Interviewer: The target is a DUF3299 domain-containing protein from Rhodobacterales.

Target sequence: MHRRHLLMTLPFLAAPALVRAAPGDADAPIKVRDLYTRARGFSDLAQARDGRRISVSGYMAPPLKAQSRFFVLTGRPMAVCPFCESDAEWIEDILPVQTKRIVDPVYYTVGIAARGVLNLGSFTDPETGFVGQMRLTDASFDN

Starting antibody Fv: VH: DVQLQESGPSLVKPSQTLSLTCSVTGDSVSKGIWSWIRKFPGNRLEYMGFVYKGNIKVYNPSLKSRISITRDTSKNQYYLDLNSVTTEDTATYYCANKSLRYWGQGTLVTVSA VL: DIVLTQSPATLSVTPGNSVSLSCRASQSIGSRLHWYQQKSHESPRLLIKYASTLLSGIPSRFSGSGSGTDFTLSINSVETEDFGMYFCQQNYLMPFTFGGGTKLEIK

The two are predicted to dock like this:
């Protein structure tokens, strides 16, 4: 009885396999695309990293609001905010980032790495009104 | 061409939820950004927010947690819910596409006892 | 929030004359300023995007200029169908905002 429950609770978390299943360059940051399935659900990598501090590479989208602790990390450079132009290219690979300190924006062509705790699930950012389904919290970035 | 049309009640009592539907033809609500805007008496326009793919949304912070914008891709519709309304929410409500090029006809919603 | 101040609030003009409508932003918004016309009982109609780009189907008597904080909508030789409200709108930062409007009316 106890050993069966223990075995059921000490699973093959897939965590070791998921960690090994992301066998890319261990020094390379995760890309925004890697957090999603093609159907726009959470990837195995995202689920394995939920609640953990990670580093994600990408670009800073043009700011939603000045003087906020929030930015959107995008998988490719975006010259205009995705919300501002109907003819802007569709972009699906975004990651909301809630920063420790007020964001000092960088130009959208500059590659950055965002570091923070991955949180899966719906949220509303109180400063900007952004509603998303995953985010980095307690975050910072560098270029 | 893209066409949008608002529907819903024209009268809502204070403290209730204002609920509107936007029906879209000529484009898919599963792609792009779909917006709600309102025009108060006295010609003041306010951008309320939008819904985007992946259940991503951006709301005007002035509306706080009172606003919800959702969509139903099978009906090609998107929705506005505004909770806890007061007489100050009396306005003509418009749905519009991302660039605000295509607008619905607008629907007047009056909030009164 | 970015405040857009339109002036004048009302502009009376005889058809055939030319007019200019002003929109000033509370901070630089580059060229992310758009102009709308709204006639009575109609929805807003986009005339000019990105300060100076005239939309297809809009008469060439309409033009826009400016960048940064100061923007102008010009109507060369106003026609009777041009009377109504004109709004500027910025999409530089959320929340997007509109100006208070200029009413163009017959003199």
């Amino acid at each position: 009885m106890h050993r069966r429950h223990l075995l059921m609770t000490l699973p093959f978390l897939a965590a070791p396999a998921l960690v090994r299943a992301a066998p890319g360059d261990a020094d390379a940051p995760i890309k925004v695309r890697d957090l999603y399935t093609r159907a726009r659900g959470f990837s195995d990598l995202a689920q394995a990293r939920d609640g953990r501090r990670i580093s994600v590479s990408g670009y800073m989208a043009p700011p939603l609001k000045a003087q906020s602790r929030f930015f959107v990390l995008t998988g490719r450079p975006m010259a205009v905010c995705p919300f501002c132009e109907s003819d802007a290219e569709w972009i699906e690979d975004i990651l909301p980032v809630q920063t420790k300190r007020i964001v000092d924006p960088v130009y959208y062509t500059v590659g950055i790495a965002a570091r923070g705790v991955l949180n899966l699930g719906s949220f509303t950012d109180p400063e900007t009104g952004f509603v998303g389904q995953m985010r980095l919290t307690d975050a910072s970035f560098d270029n | 061409d893209v066409q949008l049309q608002e529907s819903g009640p024209s009268l809502v009592k204070p403290s209730q939820t204002l609920s509107l539907t936007c029906s879209v033809t000529g484009d898919s609500v599963s792609k792009g950004i779909w917006s709600w805007i309102r025009k108060f008496p006295g010609n003041r326009l306010e951008y309320m927010g939008f819904v985007y793919k992946g259940n991503i949304k951006v709301y005007n912070p002035s509306l706080k947690s009172r606003i919800s914008i959702t969509r139903d891709t099978s009906k090609n519709q998107y929705y506005l819910d505004l909770n806890s309304v007061t007489t100050e929410d009396t306005a003509t409500y418009y749905c519009a596409n991302k660039s605000l090029r295509y607008w619905g006809q607008g629907t007047l919603v009056t909030v009164s006892a | 929030d970015i405040v857009l101040t339109q002036s004048p609030a009302t502009l009376s003009v005889t058809p055939g004359n030319s007019v200019s409508l002003s929109c000033r932003a509370s901070q630089s918004i580059g060229s992310r300023l758009h102009w709308y016309q709204q006639k009575s009982h109609e929805s807003p109609r986009l005339l000019i995007k990105y300060a100076s780009t005239l939309l297809s189907g809009i008469p060439s008597r309409f033009s826009g200029s400016g960048s940064g904080t100061d923007f102008t909508l010009s109507i060369n030789s106003v026609e009777t169908e041009d009377f109504g409200m004109y709004f500027c709108q910025q999409n530089y930062l959320m929340p997007f905002t509109f100006g208070g409007g200029t009413k163009l009316e017959i003199k």

Designer: Every structure and binding change here is a computer prediction, not a measurement.

Interviewer: Numbering each chain sequentially, with H: for heavy, L: for light and no prefix for the target, we begin with H:Y59->G and L:F96->V. The tyrosine rests on V131 and shares a backbone hydrogen bond with G129, while the phenylalanine lies against F83 and C84. What happens?

Designer: Predicted binding is sharply reduced, and the mutant has no reliable placement on the target. Removing two rings may strip support from two patches at once. The starting design stays as the parent sequence.

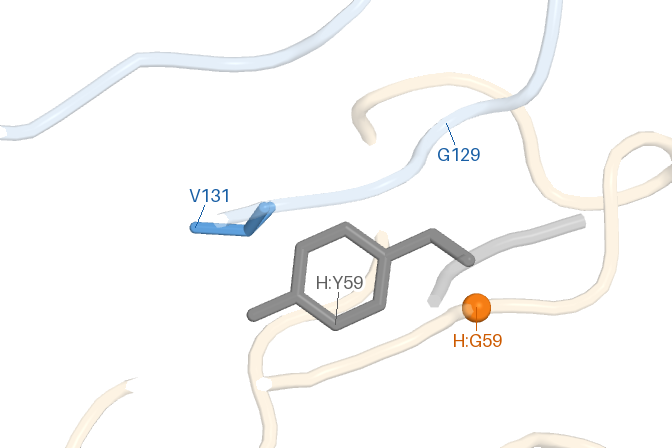
H:Y59->G near target G129 and V131, with the old side chain gray, the new one orange and target residues blue. Dashes in these pictures mark polar contacts in a single prediction; the description keeps to bonds found in a majority of the models.

Interviewer: What about H:I33->S, where the CDR-H1 isoleucine leans on F83?

Designer: Predicted binding is improved, and this becomes the parent sequence. The serine makes no lasting contact. H:I56 gains packing on W90, while the H:K53 salt bridge to E92 and the L:L93 contact with P63 go. A smaller residue may let the loops settle differently, but the contacts don't clearly explain the gain.

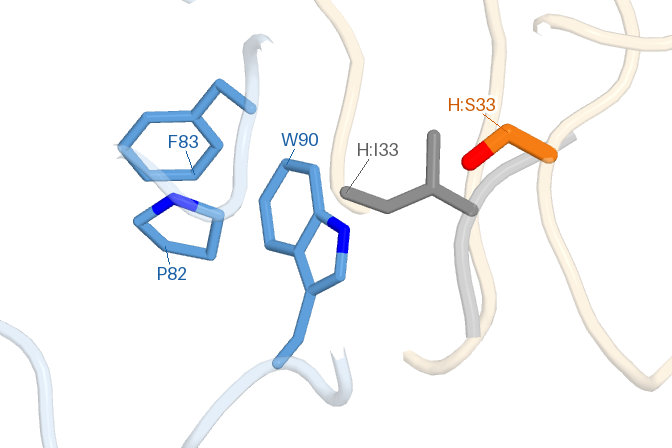
H:I33->S with target P82, F83 and W90.

Interviewer: In CDR-H2, H:K57->G comes with H:V58->F. The lysine pairs its backbone with V131 and packs there too; the valine only grazes L64, T128, G129 and F130.

Designer: The pair improves predicted binding, so both carry forward. Glycine keeps the backbone bond, and the new ring settles on G129, as does H:P61. H:I56 loses contact with F130, and H:K53 loses a salt bridge to E89. A target glycine leaves its backbone exposed, which plausibly suits a flat ring, though neither swap can take sole credit.

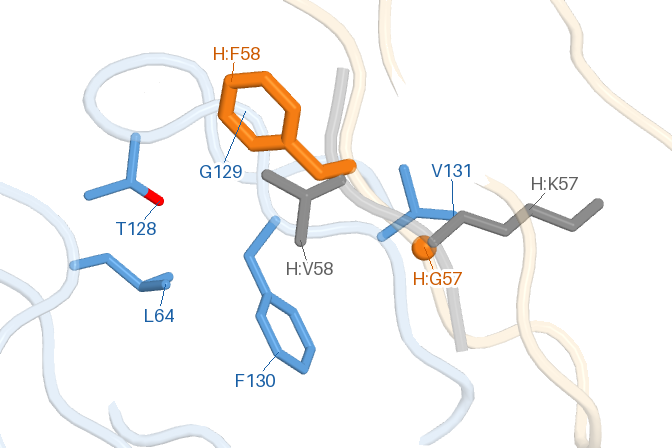
H:K57->G and H:V58->F with target L64 and T128 through V131.

Interviewer: L:R32->W replaces a CDR-L1 arginine that forms a salt bridge with E85. How does it fare?

Designer: Predicted binding is essentially unchanged. Tryptophan packs against E85, and H:K98 picks up contact with S86, perhaps offsetting the lost charge pair. The parent sequence keeps arginine.

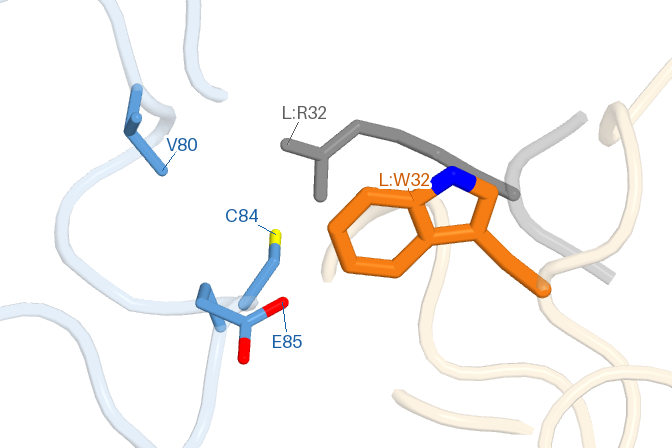
L:R32->W with target V80, C84 and E85.

Interviewer: And H:S99->W, at a CDR-H3 serine that just brushes D87?

Designer: Again, predicted binding hardly moves, and the swap is dropped. The tryptophan spreads over C84, E85 and S86, so there is room, but covering this largely polar stretch seems to earn little.

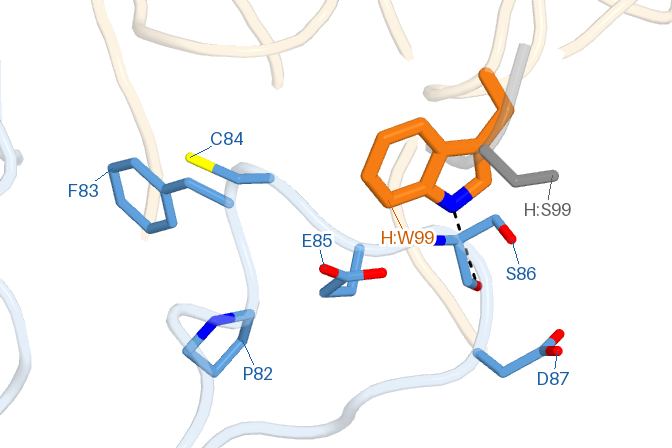
H:S99->W with target residues P82 through D87.

Interviewer: Take H:G57->V with H:S99->Y. The glycine has its backbone bond to V131, and the serine its faint contact with D87.

Designer: Predicted binding is greatly reduced, with no dependable bound arrangement, so neither stays. Since H:99 tolerates tryptophan, I suspect the valine. H:57 accommodates lysine and glycine, but branching close to the backbone might disturb its pairing. That remains an inference.

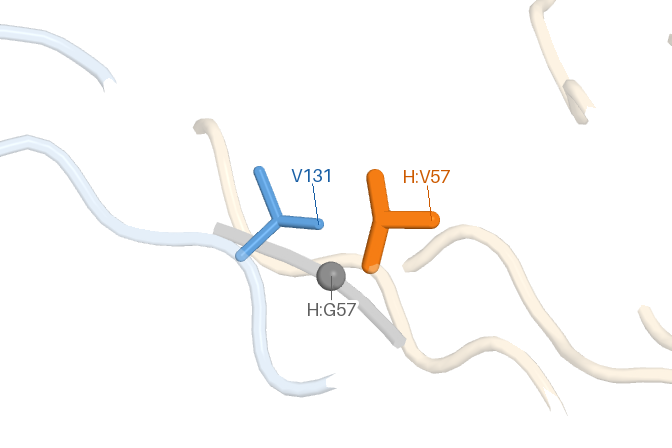
H:G57->V beside target V131.

Interviewer: What does L:L93->W do? This CDR-L3 leucine now makes only glancing contact with P63, L64 and C84.

Designer: It leaves predicted binding about level. Tryptophan packs on A66 alone, so its bulk apparently fits little of that loop. Leucine stays.

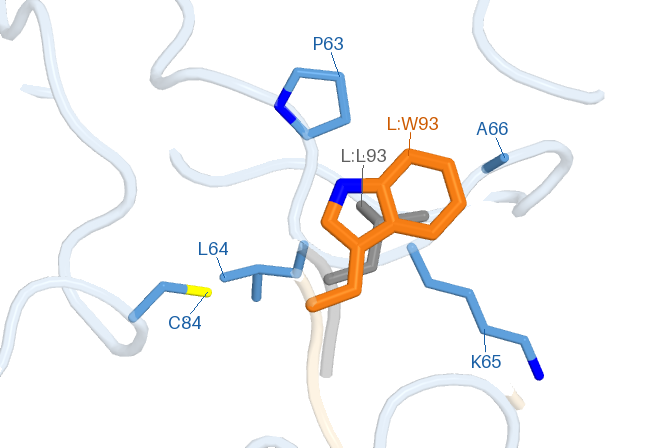
L:L93->W with target P63 through A66 and C84.

Interviewer: Consider H:F50->Y, H:K98->Y and L:N91->Q together. The phenylalanine skims F83, the lysine packs on F83 and bonds to its backbone, and the asparagine bonds to the backbone of C84.

Designer: Predicted binding is reduced, and the parent sequence stands. Both tyrosines hydrogen-bond to the F83 backbone; H:Y98 also bonds to C84 and covers C84 through S86. H:I56 regains F130, but glutamine loses the asparagine's bond. Burying polar groups or removing a positive charge near acidic E85 may cost more than the new contacts repay.

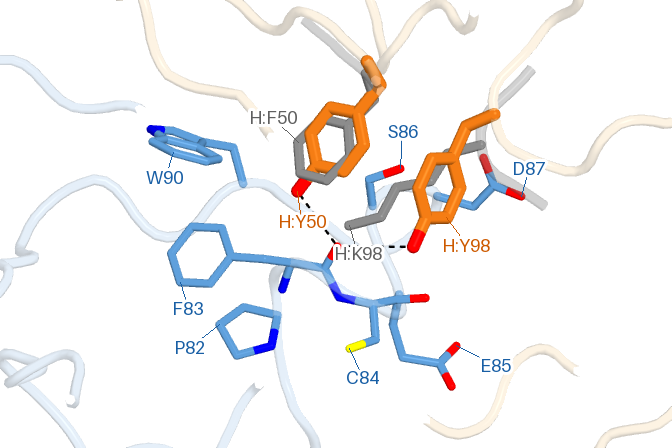
H:F50->Y and H:K98->Y with target P82 through D87 and W90.

Interviewer: Another mutant combines H:K53->V, L:N91->W and L:L93->F. The lysine packs and forms a salt bridge with E92, the asparagine bonds to the C84 backbone, and the leucine sits loosely by P63, L64 and C84.

Designer: Here predicted binding is improved, and all three enter the parent sequence. Valine has no stable contact and tryptophan only grazes F83 and C84, but phenylalanine lies along P63, L64, K65 and A66. Packing also appears between H:I56 and F130, L:Y50 and E85, and L:M94 and L64. The ring's fit is a plausible contributor, though this mutant doesn't isolate it.

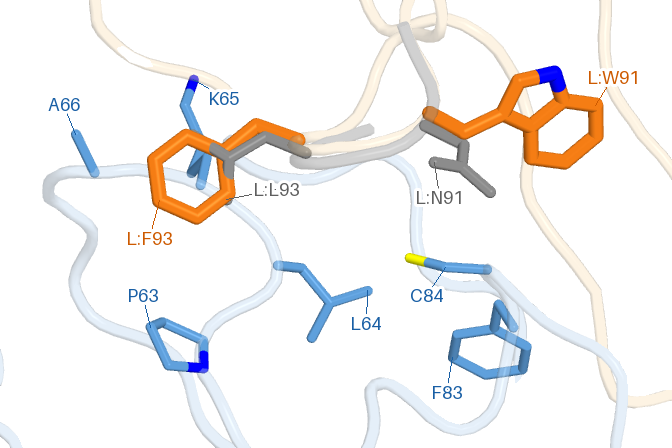
L:N91->W and L:L93->F with target P63 through A66, F83 and C84.

Interviewer: What if L:F93->I alone replaces that ring along P63 through A66?

Designer: That reduces predicted binding, so phenylalanine stays. Isoleucine scarcely reaches L64 and K65, while L:Y50 stops packing on E85 and L:M94 on L64. Given the earlier tryptophan result, shape seems to matter beyond size or hydrophobicity.

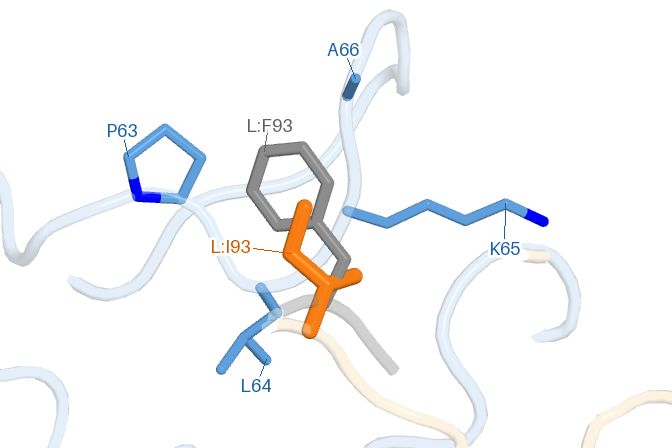
L:F93->I with target P63 through A66.

Interviewer: Now H:K98->G, L:W91->S and L:F93->L. At this point the lysine bonds to the E85 backbone, the tryptophan lightly meets F83 and C84, and the phenylalanine spans P63 through A66.

Designer: The result is reduced predicted binding, and none is kept. Glycine just brushes S86, serine just brushes C84, and leucine packs only on L64. H:S99 gains a bond to S86, and H:Y52 shifts its bond from the W90 backbone to the side chain. Shrinking three residues probably leaves both target loops less well held.

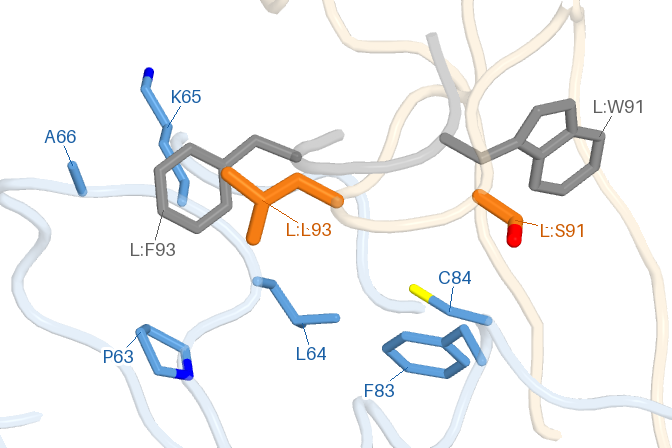
L:W91->S and L:F93->L with target P63 through A66, F83 and C84.

Interviewer: How about H:Y52->W with L:M94->Q? The tyrosine packs on W90 and bonds to its backbone. The methionine pairs its backbone with L64 and packs on L64 and F83.

Designer: Predicted binding is reduced, leaving the parent sequence in place. Tryptophan packs on W90 and I91 without the hydrogen bond, and glutamine retains only a faint touch on L64. Either lost bond could matter, and a polar amide may suit those greasy neighbours poorly.

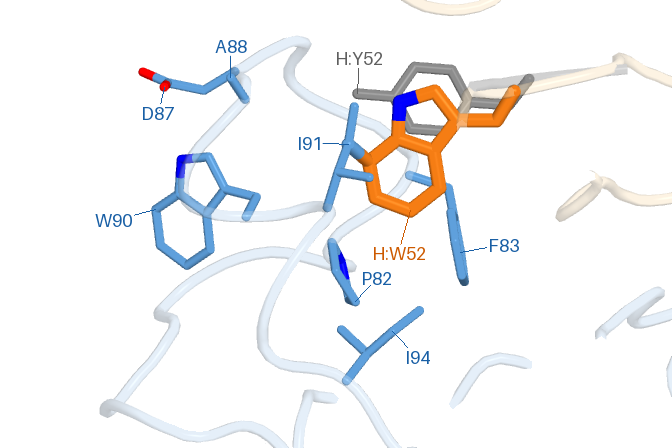
H:Y52->W with target P82, F83, D87, A88, W90, I91 and I94.

Interviewer: Then comes H:Y52->N with H:Y59->G and L:F96->Y. H:Y52 holds W90, H:Y59 bonds to G129 and rests on V131, and L:F96 is now in slight contact with F83 and C84.

Designer: This mutant also has reduced predicted binding and is set aside. Asparagine packs on I91 instead of W90, and glycine keeps the G129 bond but gives up V131. The new tyrosine bonds to the C84 backbone, H:K98 bonds to that of F83, and L:W91 packs on E85. However, L:Y50 releases E85 and L:M94 stops packing on L64. The additions apparently cannot replace what is lost.

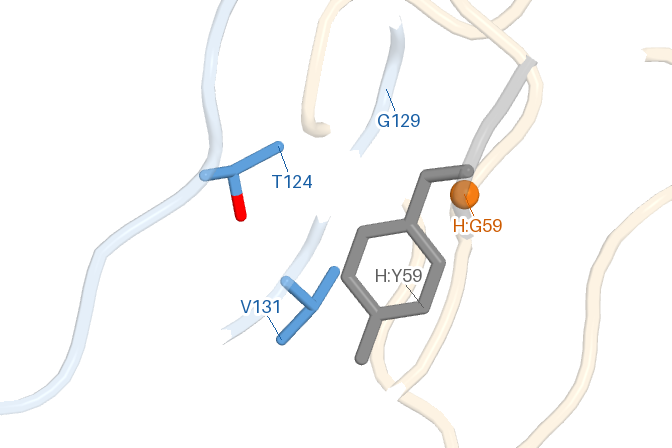
H:Y59->G with target T124, G129 and V131.

Interviewer: And L:M94->A by itself, where methionine has the backbone bond to L64 and packs on L64 and F83?

Designer: Predicted binding is effectively unchanged, so methionine remains. Alanine gives up F83 but keeps both the bond and the packing with L64, suggesting that the long side chain is dispensable.

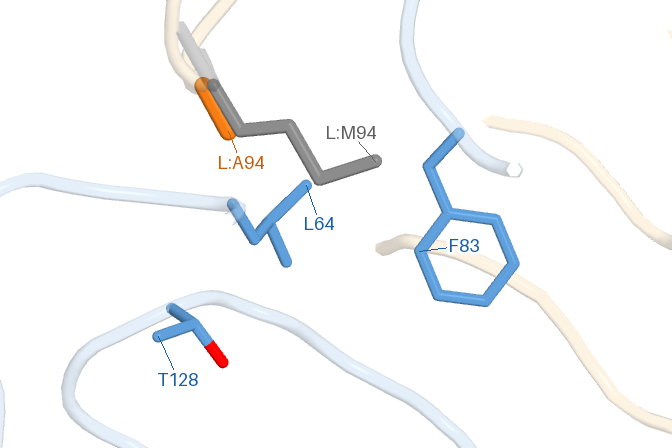
L:M94->A with target L64, F83 and T128.

Interviewer: Which design is best overall?

Designer: The one carrying H:I33->S, H:K53->V, H:K57->G, H:V58->F, L:N91->W and L:L93->F. Its predicted binding is greatly improved over the start, and its interface is modelled with confidence.

Final sequence: VH: DVQLQESGPSLVKPSQTLSLTCSVTGDSVSKGSWSWIRKFPGNRLEYMGFVYVGNIGFYNPSLKSRISITRDTSKNQYYLDLNSVTTEDTATYYCANKSLRYWGQGTLVTVSA VL: DIVLTQSPATLSVTPGNSVSLSCRASQSIGSRLHWYQQKSHESPRLLIKYASTLLSGIPSRFSGSGSGTDFTLSINSVETEDFGMYFCQQWYFMPFTFGGGTKLEIK

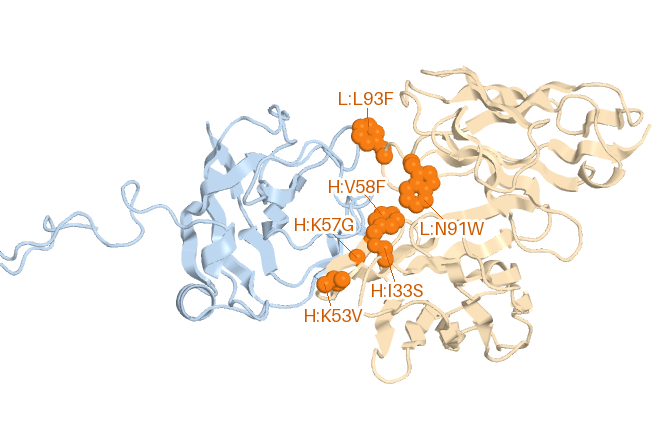
The final complex, with the target pale blue, the binder pale orange and side chains that differ from the start as orange spheres.

Interviewer: So what does this target want from a binder?

Designer: The predictions favor backbone pairing with flat rings packed around it. H:G57 and H:Y59 pair with V131 and G129, supported by H:F58 and H:P61 over T128 and G129, and hydrophobic H:I56 on I94 and F130. The P63 to A66 loop is best served by phenylalanine at L:93, beside a backbone bond from L:94, where methionine or alanine will do.

Elsewhere, the best design has H:Y52 on W90, H:F50 on F83, and the hydrogen-bonding side chains of H:K98 and L:Y50 at E85. Small serine is favored over isoleucine at H:33, while the salt bridges from H:53 and L:32 appear expendable.

Avoid isoleucine at L:93, and expect little from extra bulk at H:99. Be wary of valine at H:57, glutamine at L:94, and replacing H:Y52, H:Y59, H:K98 or L:F96, although those warnings rest on mutants with several swaps.